The target is a bacterial MazF family transcriptional regulator, with this sequence: MRRGEIYRTREAAPERGHKPGYYVVVSRDFIAAHDQIATVVCAPVYSEVLGIPTEIILEPAQGVHHRSAVRCDFLMLMFKSRLTSLVGALSSTKLRDLDLALRIALDLEVPR

We start from an antibody Fv, its chains numbered sequentially and prefixed H: for heavy and L: for light, while target residues go unprefixed: VH: QITLKESGPTLVKPTQTLTLTCTFSGFSLAEYYFIASWIRQPPGKALEWLASIFEGDKKYYNPSLKSRLTVTKDTSKNQVVLTMTNMDPVDTATYYCARQAGLTYAYWGQGTLVTVSS VL: DIQMTQSPSSLSTSVGDRVTITCRASQDIYDDLAWYQQKPGKAPKLLIYDATGLESGVASRFSGSGSGTDFTFTISSLQPEDVATYFCQQEANDHRTFGQGTKLEIK

In silico complex, binder last:
């Protein structure tokens, strides 16, 4: 498991009306890849695109069914065991977009 | 506009080896994570999964056919290749390649009919 | 292997009617189910993914419901272009298995 990977959950999540969800791993690789660490921070993927700077747009090439948005304002801690199926990964360009979106979402300094 | 196209022989004699190629367009196997599969459909019958290959070169085969199947990828040619040995008339079918979105075969080639006969 | 049992095997009904097709899995497959349409000589077309998700570009008269072992596919108002074979497929493991299909015809 690595930062920027996109996982589909098998079990229903209450926050999604008990439907399978799609999640992007945002934790650093030390946390994500560590066998003895049971949890990882993720950003959820939603079909509705708000068009705000804390979103990363996903297209079918990234492994999703349709154009959707990674919502960095809605970060959540998830058990790695819930992330059952690897379905995609962010490109290097999308990973840079993720970095910026996370800084904005957490009110951190944005590099020039 | 991700599209897939199967290519290979349409007529094969019994005992010969079948090689089918799936060529991707509008999608780079070298740039993106992918899961690709081969599925066949005998005339008038249900679809049967044959093999899957993942971006990380992990491979899965239908256990009833495993000894006869090999799936490979060539990311430089944007292709996935199926090889099936010792063909028999019962293997006559339309052969499809497919790509997943999420867990689901969202993209299919048009299919190629392979007839196995003397 | 996960067996998919589809019902009915064929169905003949009128334009505008509601069509219901069922699939039963031999074990719990959660929401890992897809529905396809296939017309003669054509590749399958994905209609429903993750049991209930409508694929992009698919008409809203198509829907899916259910979870676990029992799943339902519905056409709310049958149209002439919906004449096809419909089948389910489980996605719960790598050994993907398909229902035998339901041939849908118009009276």
């Amino acid at each position: 498991m690595r930062r920027g990977e996109i996982y589909r959950t098998r079990e229903a999540a209450p926050e999604r009306g008990h439907k399978p969800g799609y999640y992007v791993v945002v934790s650093r690789d030390f946390i994500a890849a560590h066998d003895q660490i049971a949890t990882v921070v993720c950003a959820p993927v939603y079909s509705e695109v708000l068009g705000i700077p804390t979103e990363i747009i996903l297209e079918p090439a990234q492994g999703v069914h349709h154009r959707s948005a990674v919502r960095c304002d809605f970060l959540m801690l998830m058990f790695k065991s819930r992330l059952t199926s690897l379905v995609g990964a962010l490109s290097s360009t999308k990973l840079r977009d993720l970095d910026l979106a996370l800084r904005i979402a957490l009110d951190l300094e944005v590099p020039r | 506009q991700i599209t897939l196209k199967e290519s290979g022989p349409t007529l094969v004699k019994p005992t010969q080896t079948l090689t089918l190629t799936c060529t991707f367009s509008g999608f780079s196997l070298a740039e993106y994570y992918f899961i690709a599969s081969w599925i066949r459909q005998p005339p008038g019958k249900a679809l049967e999964w044959l093999a899957s290959i993942f971006e990380g070169d992990k491979k899965y085969y239908n256990p009833s056919l495993k000894s006869r199947l090999t799936v490979t990828k060539d990311t430089s040619k944007n292709q996935v290749v199926l090889t099936m040995t010792n063909m028999d008339p019962v293997d006559t079918a339309t052969y499809y390649c497919a790509r997943q979105a999420g867990l689901t075969y969202a993209y299919w080639g048009q299919g190629t009919l392979v007839t196995v006969s003397s | 292997d996960i067996q998919m049992t589809q019902s009915p095997s064929s169905l003949s009904t009128s334009v505008g009617d509601r069509v219901t097709i069922t699939c039963r899995a031999s074990q719990d497959i959660y929401d890992d189910l897809a529905w396809y349409q296939q017309k003669p000589g054509k590749a399958p077309k994905l209609l429903i993914y993750d049991a209930t998700g409508l694929e992009s570009g698919v008409a809203s008269r198509f829907s899916g419901s259910g979870s676990g072992t029992d799943f339902t596919f519905t056409i709310s108002s049958l149209q002439p272009e919906d004449v096809a074979t419909y089948f389910c497929q489980q996605e719960a493991n790598d050994h993907r298995t398909f229902g035998q299909g339901t041939k849908l015809e118009i009276k």

Every structure and effect described here is a computed prediction, and none has been confirmed by experiment.

Our first variant is H:Y32V + H:L103V, and here the pair lowers predicted binding. The tyrosine in CDR-H1 rests against target A61, whereas valine only grazes A61 and Q62, and H:F27 loses its hold on A61 too. In CDR-H3, valine still meets R8 as leucine does. Both side chains shrink, and we cannot say which costs more.

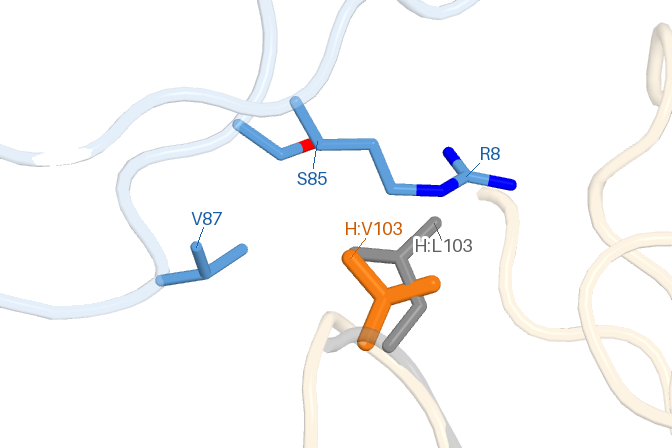
H:L103V beside target R8, S85 and V87, with the old side chain gray, the new one orange and the target's residues blue. Dashes in these pictures mark polar contacts in a single prediction; only those that persist from model to model count as bonds in the text.

For H:Y33F + L:T52D, the prediction flags a possible affinity gain. Without its hydroxyl, the CDR-H1 ring still lies along the target strand at L86, V87 and G88, and now reaches A89. In CDR-L2, aspartate turns a position with no stable contact into a salt bridge with K19. Either could be responsible, and both enter the parent sequence, the best design so far, on which we build.

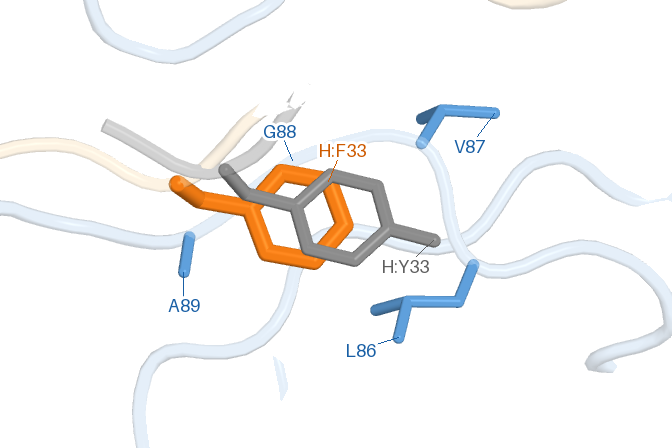
H:Y33F with target L86, V87, G88 and A89.

For binding to the target, H:L103M + L:D31Q is predicted to be inconsequential. Flexible methionine extends past R8 to S85 and V87, while glutamine in CDR-L1 sits against P20 much as aspartate does. Touching more of the target brings no evident advantage, so the parent sequence stays.

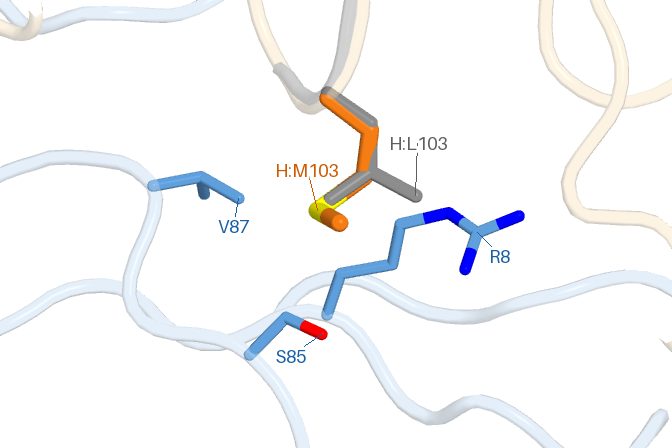
H:L103M with target R8, S85 and V87.

H:Y32D + H:A36V + H:T104S + L:D32L is expected to be roughly neutral relative to the parent sequence, and is not kept. Leucine gives up the salt bridges from L:D32 to R8 and R10, though it leans on R10. H:D32 only brushes A61, H:S104 remains at the fringe of target H65, and H:V36 has no lasting contact. Meanwhile L:D31 picks up a salt bridge to R8, which may offset the losses.

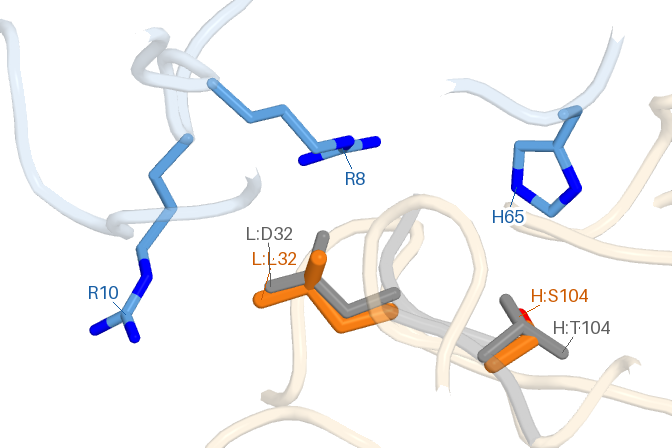
L:D32L + H:T104S with target R8, R10 and H65.

Now take H:F33S + L:Y30W + L:D31M + L:Y49T. Here predicted binding falls sharply. Serine keeps G88 and A89 but lets go of the hydrophobic L86 and V87. Threonine at framework position L:49 loses the hydrogen bond to target H66, methionine leaves P20, and tryptophan preserves the contact with R10. Stripping away aromatic rings is a plausible cause, though no single replacement is isolated.

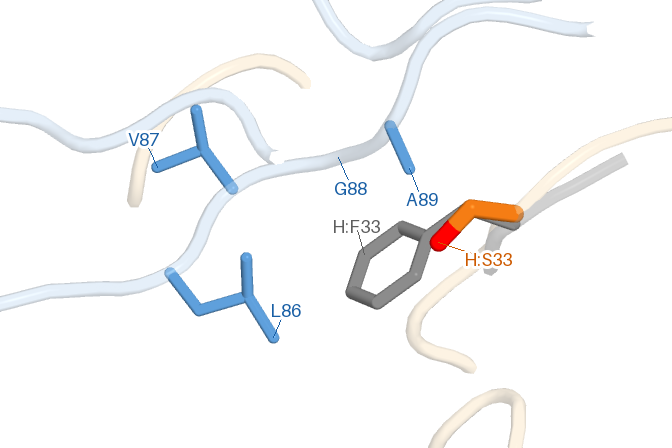
H:F33S with target L86, V87, G88 and A89.

L:D50W is flagged for a possible large loss of predicted affinity. This CDR-L2 aspartate forms a salt bridge with R8 and a hydrogen bond with Y22. Tryptophan makes neither, spreading instead over R8, P20 and G21, while L:D31 comes away from P20. Bulk seems a poor substitute for a small carboxylate that serves both polar partners.

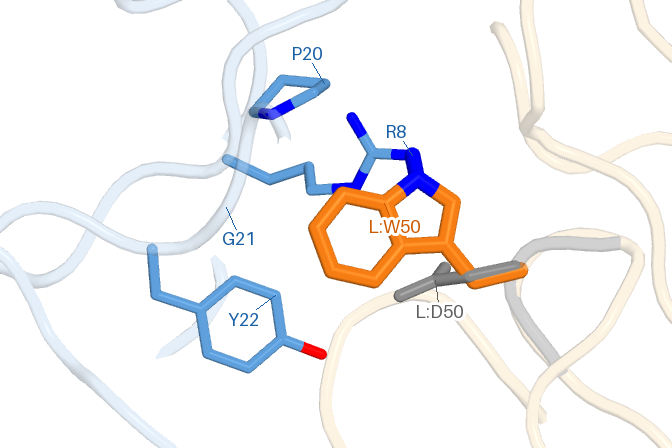
L:D50W with target R8, P20, G21 and Y22.

For modelled binding, H:F33M + H:A101S + L:Y30N + L:A92W is harmful. Methionine drops the V87 contact, and asparagine trades the tyrosine's packing against R10 for a hydrogen bond to its backbone. Serine adds a hydrogen bond to the V64 backbone, and tryptophan in CDR-L3 settles against R10. Those additions apparently fail to cover what the changes cost.

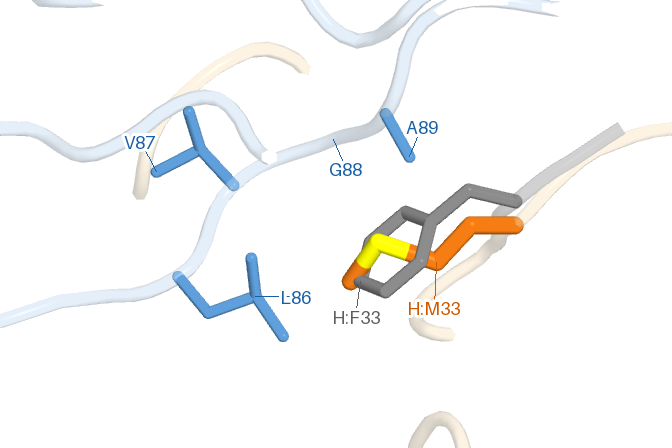
H:F33M with target L86, V87, G88 and A89.

H:R99S + L:D31N + L:D32N + L:Y49D is expected to bind far more weakly than the parent sequence. The asparagines hydrogen-bond to R8, but being neutral, they cannot replace the salt bridges of L:D32. Serine in CDR-H3 loses the arginine's bond to the P60 backbone, and L:D49 loses the bond to target H66. Even the bridge from L:D52 to K19 goes, so the damage may be widely shared.

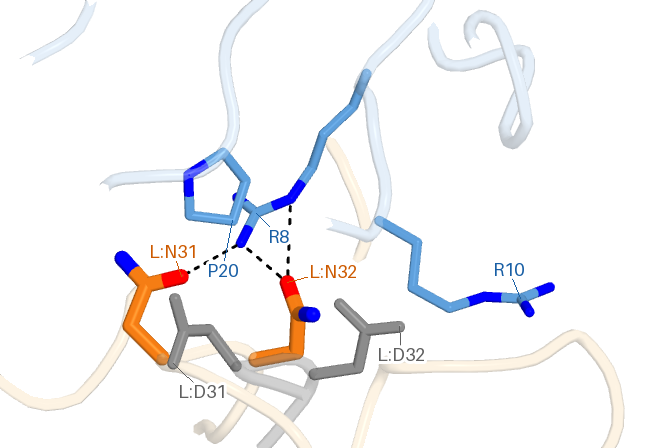
L:D32N + L:D31N with target R8, R10 and P20.

Next comes H:F33L alone, and here the replacement lowers predicted binding. Leucine is still hydrophobic and still meets L86, G88 and A89, but it misses V87, just as methionine does. We can infer that greasiness is not sufficient, and that a broad, flat ring covers this strand better.

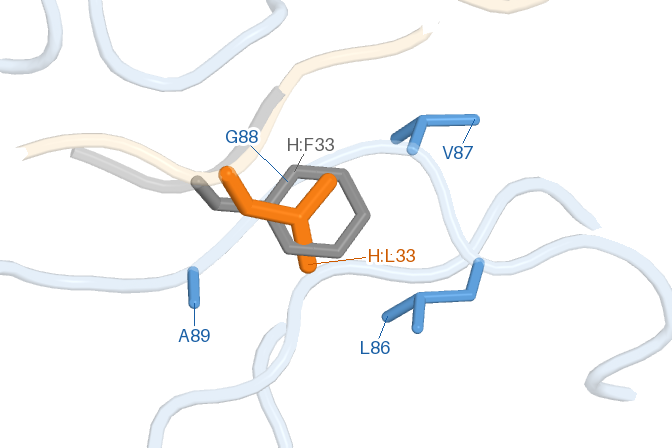
H:F33L with target L86, V87, G88 and A89.

With H:A101H, the computed warning is of a possible steep drop in affinity. The CDR-H3 alanine nestles against target H65 and hydrogen-bonds to it through its own backbone. Histidine reaches P60 and V64 as well, bonding to the backbone of V64 and H65. These richer contacts do not explain the result; perhaps a large polar ring is costly to accommodate here.

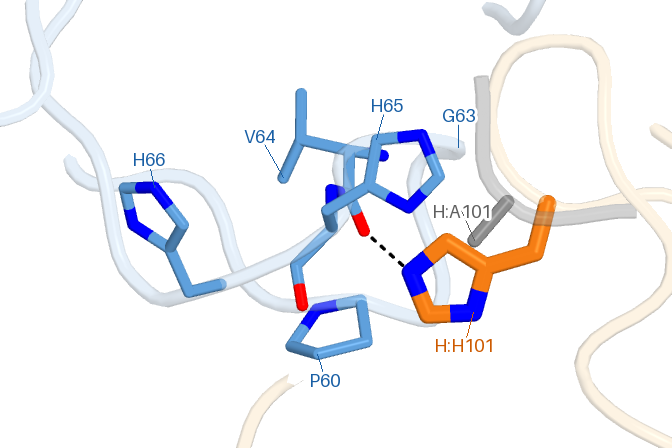
H:A101H with target P60, G63, V64, H65 and H66.

For binding to the target, H:F27L + H:A101H + H:G102R + L:Y49S is predicted to be very harmful. The variant cannot be placed reliably on the target, so we have no new contacts to read. It includes the histidine that fares badly alone, and it puts arginine where glycine makes a backbone-to-backbone hydrogen bond with G63. Crowding of that close approach is a reasonable guess.

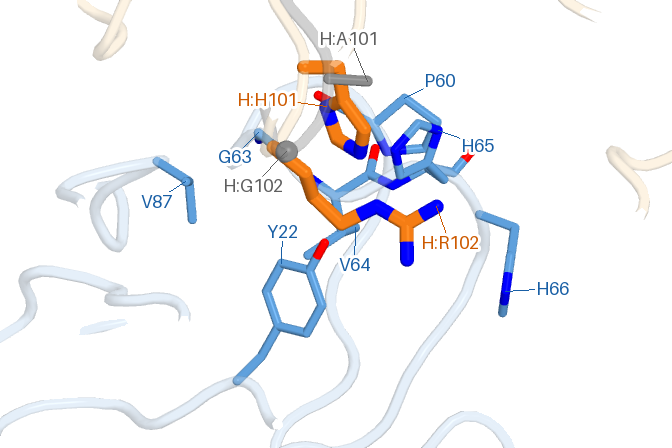
H:G102R + H:A101H, laid onto the earlier design's pose, with target Y22, P60, G63, V64, H65, H66 and V87.

Relative to the parent sequence, L:Y30D + L:Y49E is expected to be strongly detrimental to binding. Aspartate gains a salt bridge to R10, and glutamate a hydrogen bond to target H65. But both tyrosine rings are gone, along with the hydrogen bonds from L:Y49 to H66 and from L:D50 to Y22. Adding acids near basic residues apparently does not repay those losses.

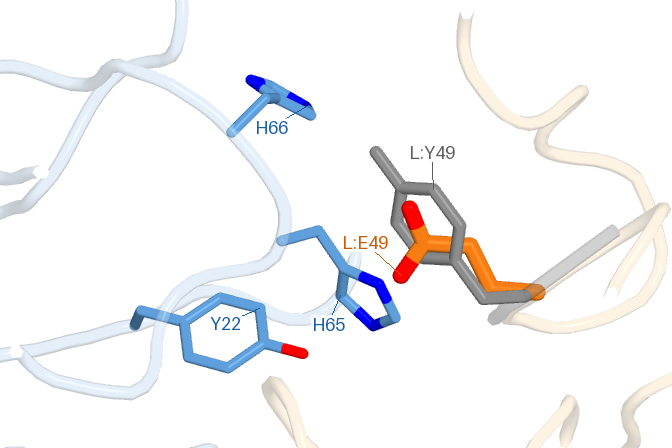
L:Y49E with target Y22, H65 and H66.

Here L:D32E raises predicted binding, and it joins the parent sequence. Glutamate keeps the CDR-L1 salt bridges to R8 and R10, and its neighbour L:D31 now pairs with R8 too. The extra methylene may let the acids arrange themselves better around the arginines. Notice that L:D50 loses its hydrogen bond to Y22, so losing that bond need not make a design worse.

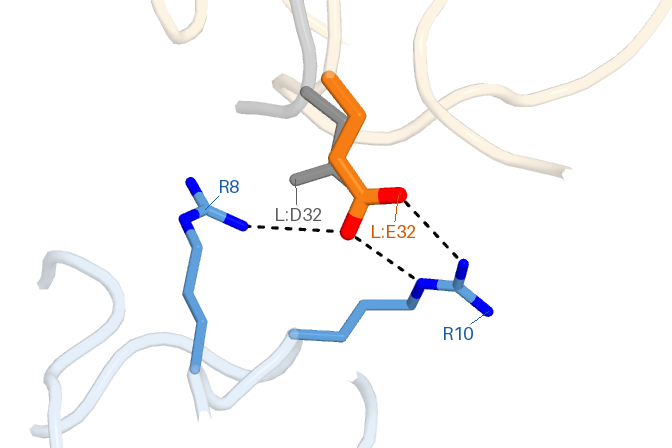
L:D32E with target R8 and R10.

The flag on H:L103F is a possible major loss in computed affinity. Phenylalanine adds S85 and V87 to leucine's contact with R8, while L:D31 slips off P20. Methionine reaches the same residues in a neutral variant, so that reach is no explanation in itself. A rigid ring may fit poorly where a flexible chain can adapt.

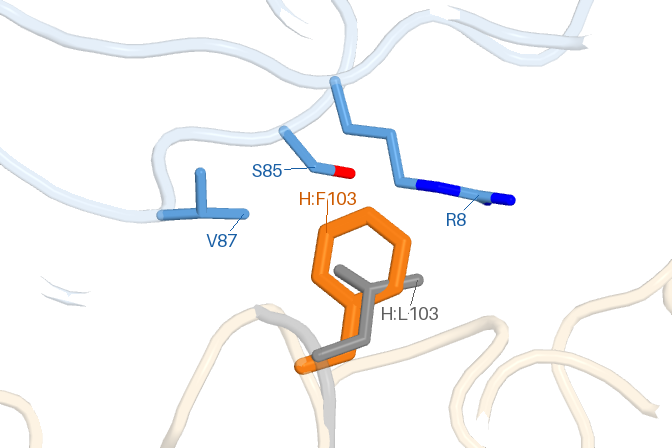
H:L103F with target R8, S85 and V87.

For predicted binding, H:E55T + H:G56D + H:T104S + L:A92F is beneficial, and the whole set is carried forward. Phenylalanine in CDR-L3 retains the backbone hydrogen bond to R10 and adds packing against that arginine. L:E32 now presses against R10, and L:D50 against R8, regaining its bond to Y22. Neither new CDR-H2 residue holds a stable contact, and H:S104 stays marginal. The ring is the most visible candidate, but it is not tested alone.

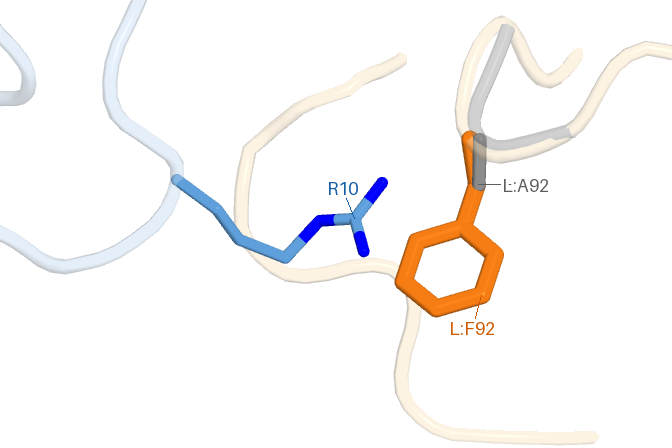
L:A92F with target R10.

H:F54R is expected to be neutral for binding, compared with the parent sequence. This CDR-H2 phenylalanine only skims L86, and arginine makes fuller contact, presumably through its aliphatic stem. Such a different side chain changing so little suggests a tolerant edge of the interface. The phenylalanine stays.

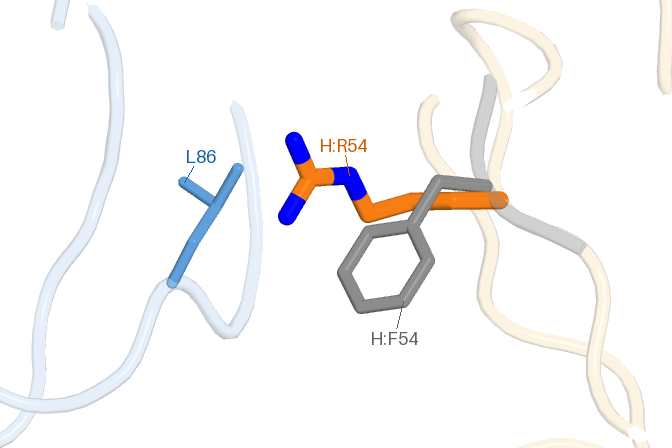
H:F54R with target L86.

Consider H:F33I + H:L103I + L:E55R + L:F92R. Here the replacements greatly lower modelled binding. H:I33 loses L86 and V87, although H:I103 keeps R8. L:R55 forfeits the glutamate's hydrogen bond to target H65, and L:R92 keeps its contacts with R10 but brings like charges together. Poorer coverage of the strand and charge repulsion could both contribute.

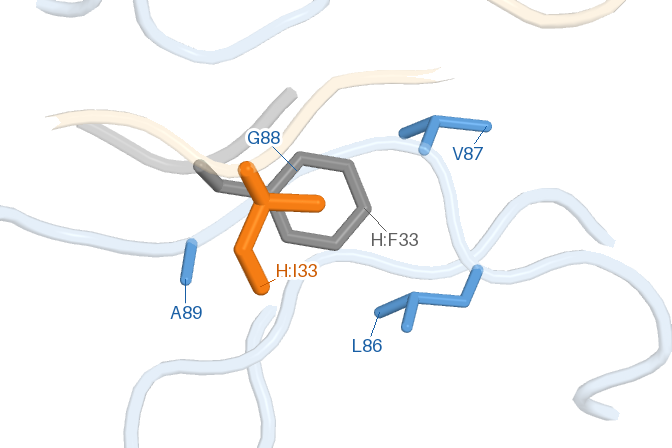
H:F33I with target L86, V87, G88 and A89.

For H:Y32D + L:E55D, the prediction signals that affinity may be essentially unchanged, and we keep the parent sequence. H:D32 exchanges the tyrosine's contacts with A61 and S91 for a glancing touch on A61 and Q62. The shorter acid at L:55 no longer hydrogen-bonds to target H65. These interactions appear to contribute little in this setting.

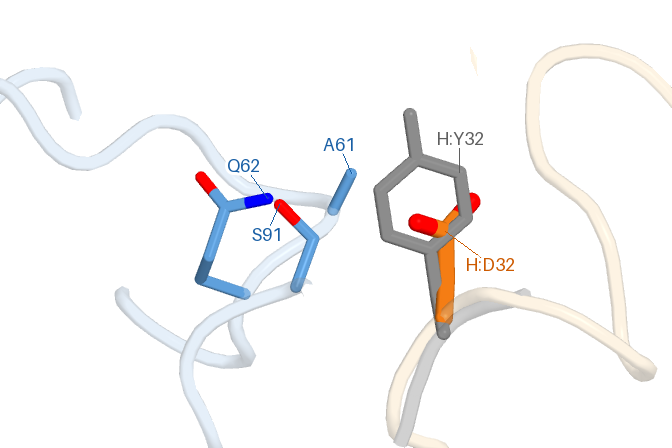
H:Y32D with target A61, Q62 and S91.

The best design overall therefore carries H:Y33F + H:E55T + H:G56D + H:T104S + L:D32E + L:T52D + L:A92F. It is predicted to bind far better than the starting antibody, and its interface is modelled with confidence.

Its sequence is: VH: QITLKESGPTLVKPTQTLTLTCTFSGFSLAEYFFIASWIRQPPGKALEWLASIFTDDKKYYNPSLKSRLTVTKDTSKNQVVLTMTNMDPVDTATYYCARQAGLSYAYWGQGTLVTVSS VL: DIQMTQSPSSLSTSVGDRVTITCRASQDIYDELAWYQQKPGKAPKLLIYDADGLESGVASRFSGSGSGTDFTFTISSLQPEDVATYFCQQEFNDHRTFGQGTKLEIK

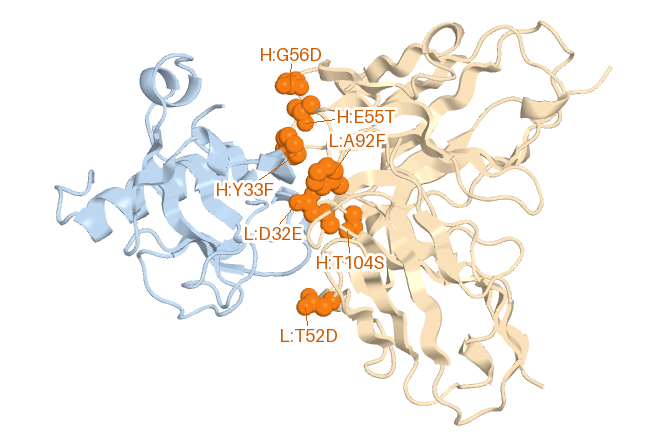
The whole final complex, with the target pale blue, the binder pale orange and the side chains that differ from the start as orange spheres.

So what does this target want from a binder? Around its R8, R10 and K19, the predictions favor well-placed acids, most clearly aspartate at L:50 and glutamate at L:32, accompanied by aspartates at L:31 and L:52. The best design also flanks R10 with rings at L:30 and L:92, and keeps tyrosine at L:49 against target H65 and H66, though that evidence comes from combined replacements.

On the heavy chain, they favor phenylalanine at H:33 to span the strand from L86 to A89, and leucine, or perhaps methionine, at H:103. Where CDR-H3 runs close to the target loop from P60 to H65, they favor keeping the small H:A101 and, less certainly, H:G102 and the hydrogen-bonding H:R99. H:54 looks more forgiving, and H:32 accepts aspartate.

What the predictions discourage is a bulky ring at L:50, H:101 or H:103, a non-aromatic side chain at H:33, and probably positive charge beside R10. An added contact or salt bridge is no guarantee of improvement, because the side chain that makes it must also suit the space it occupies.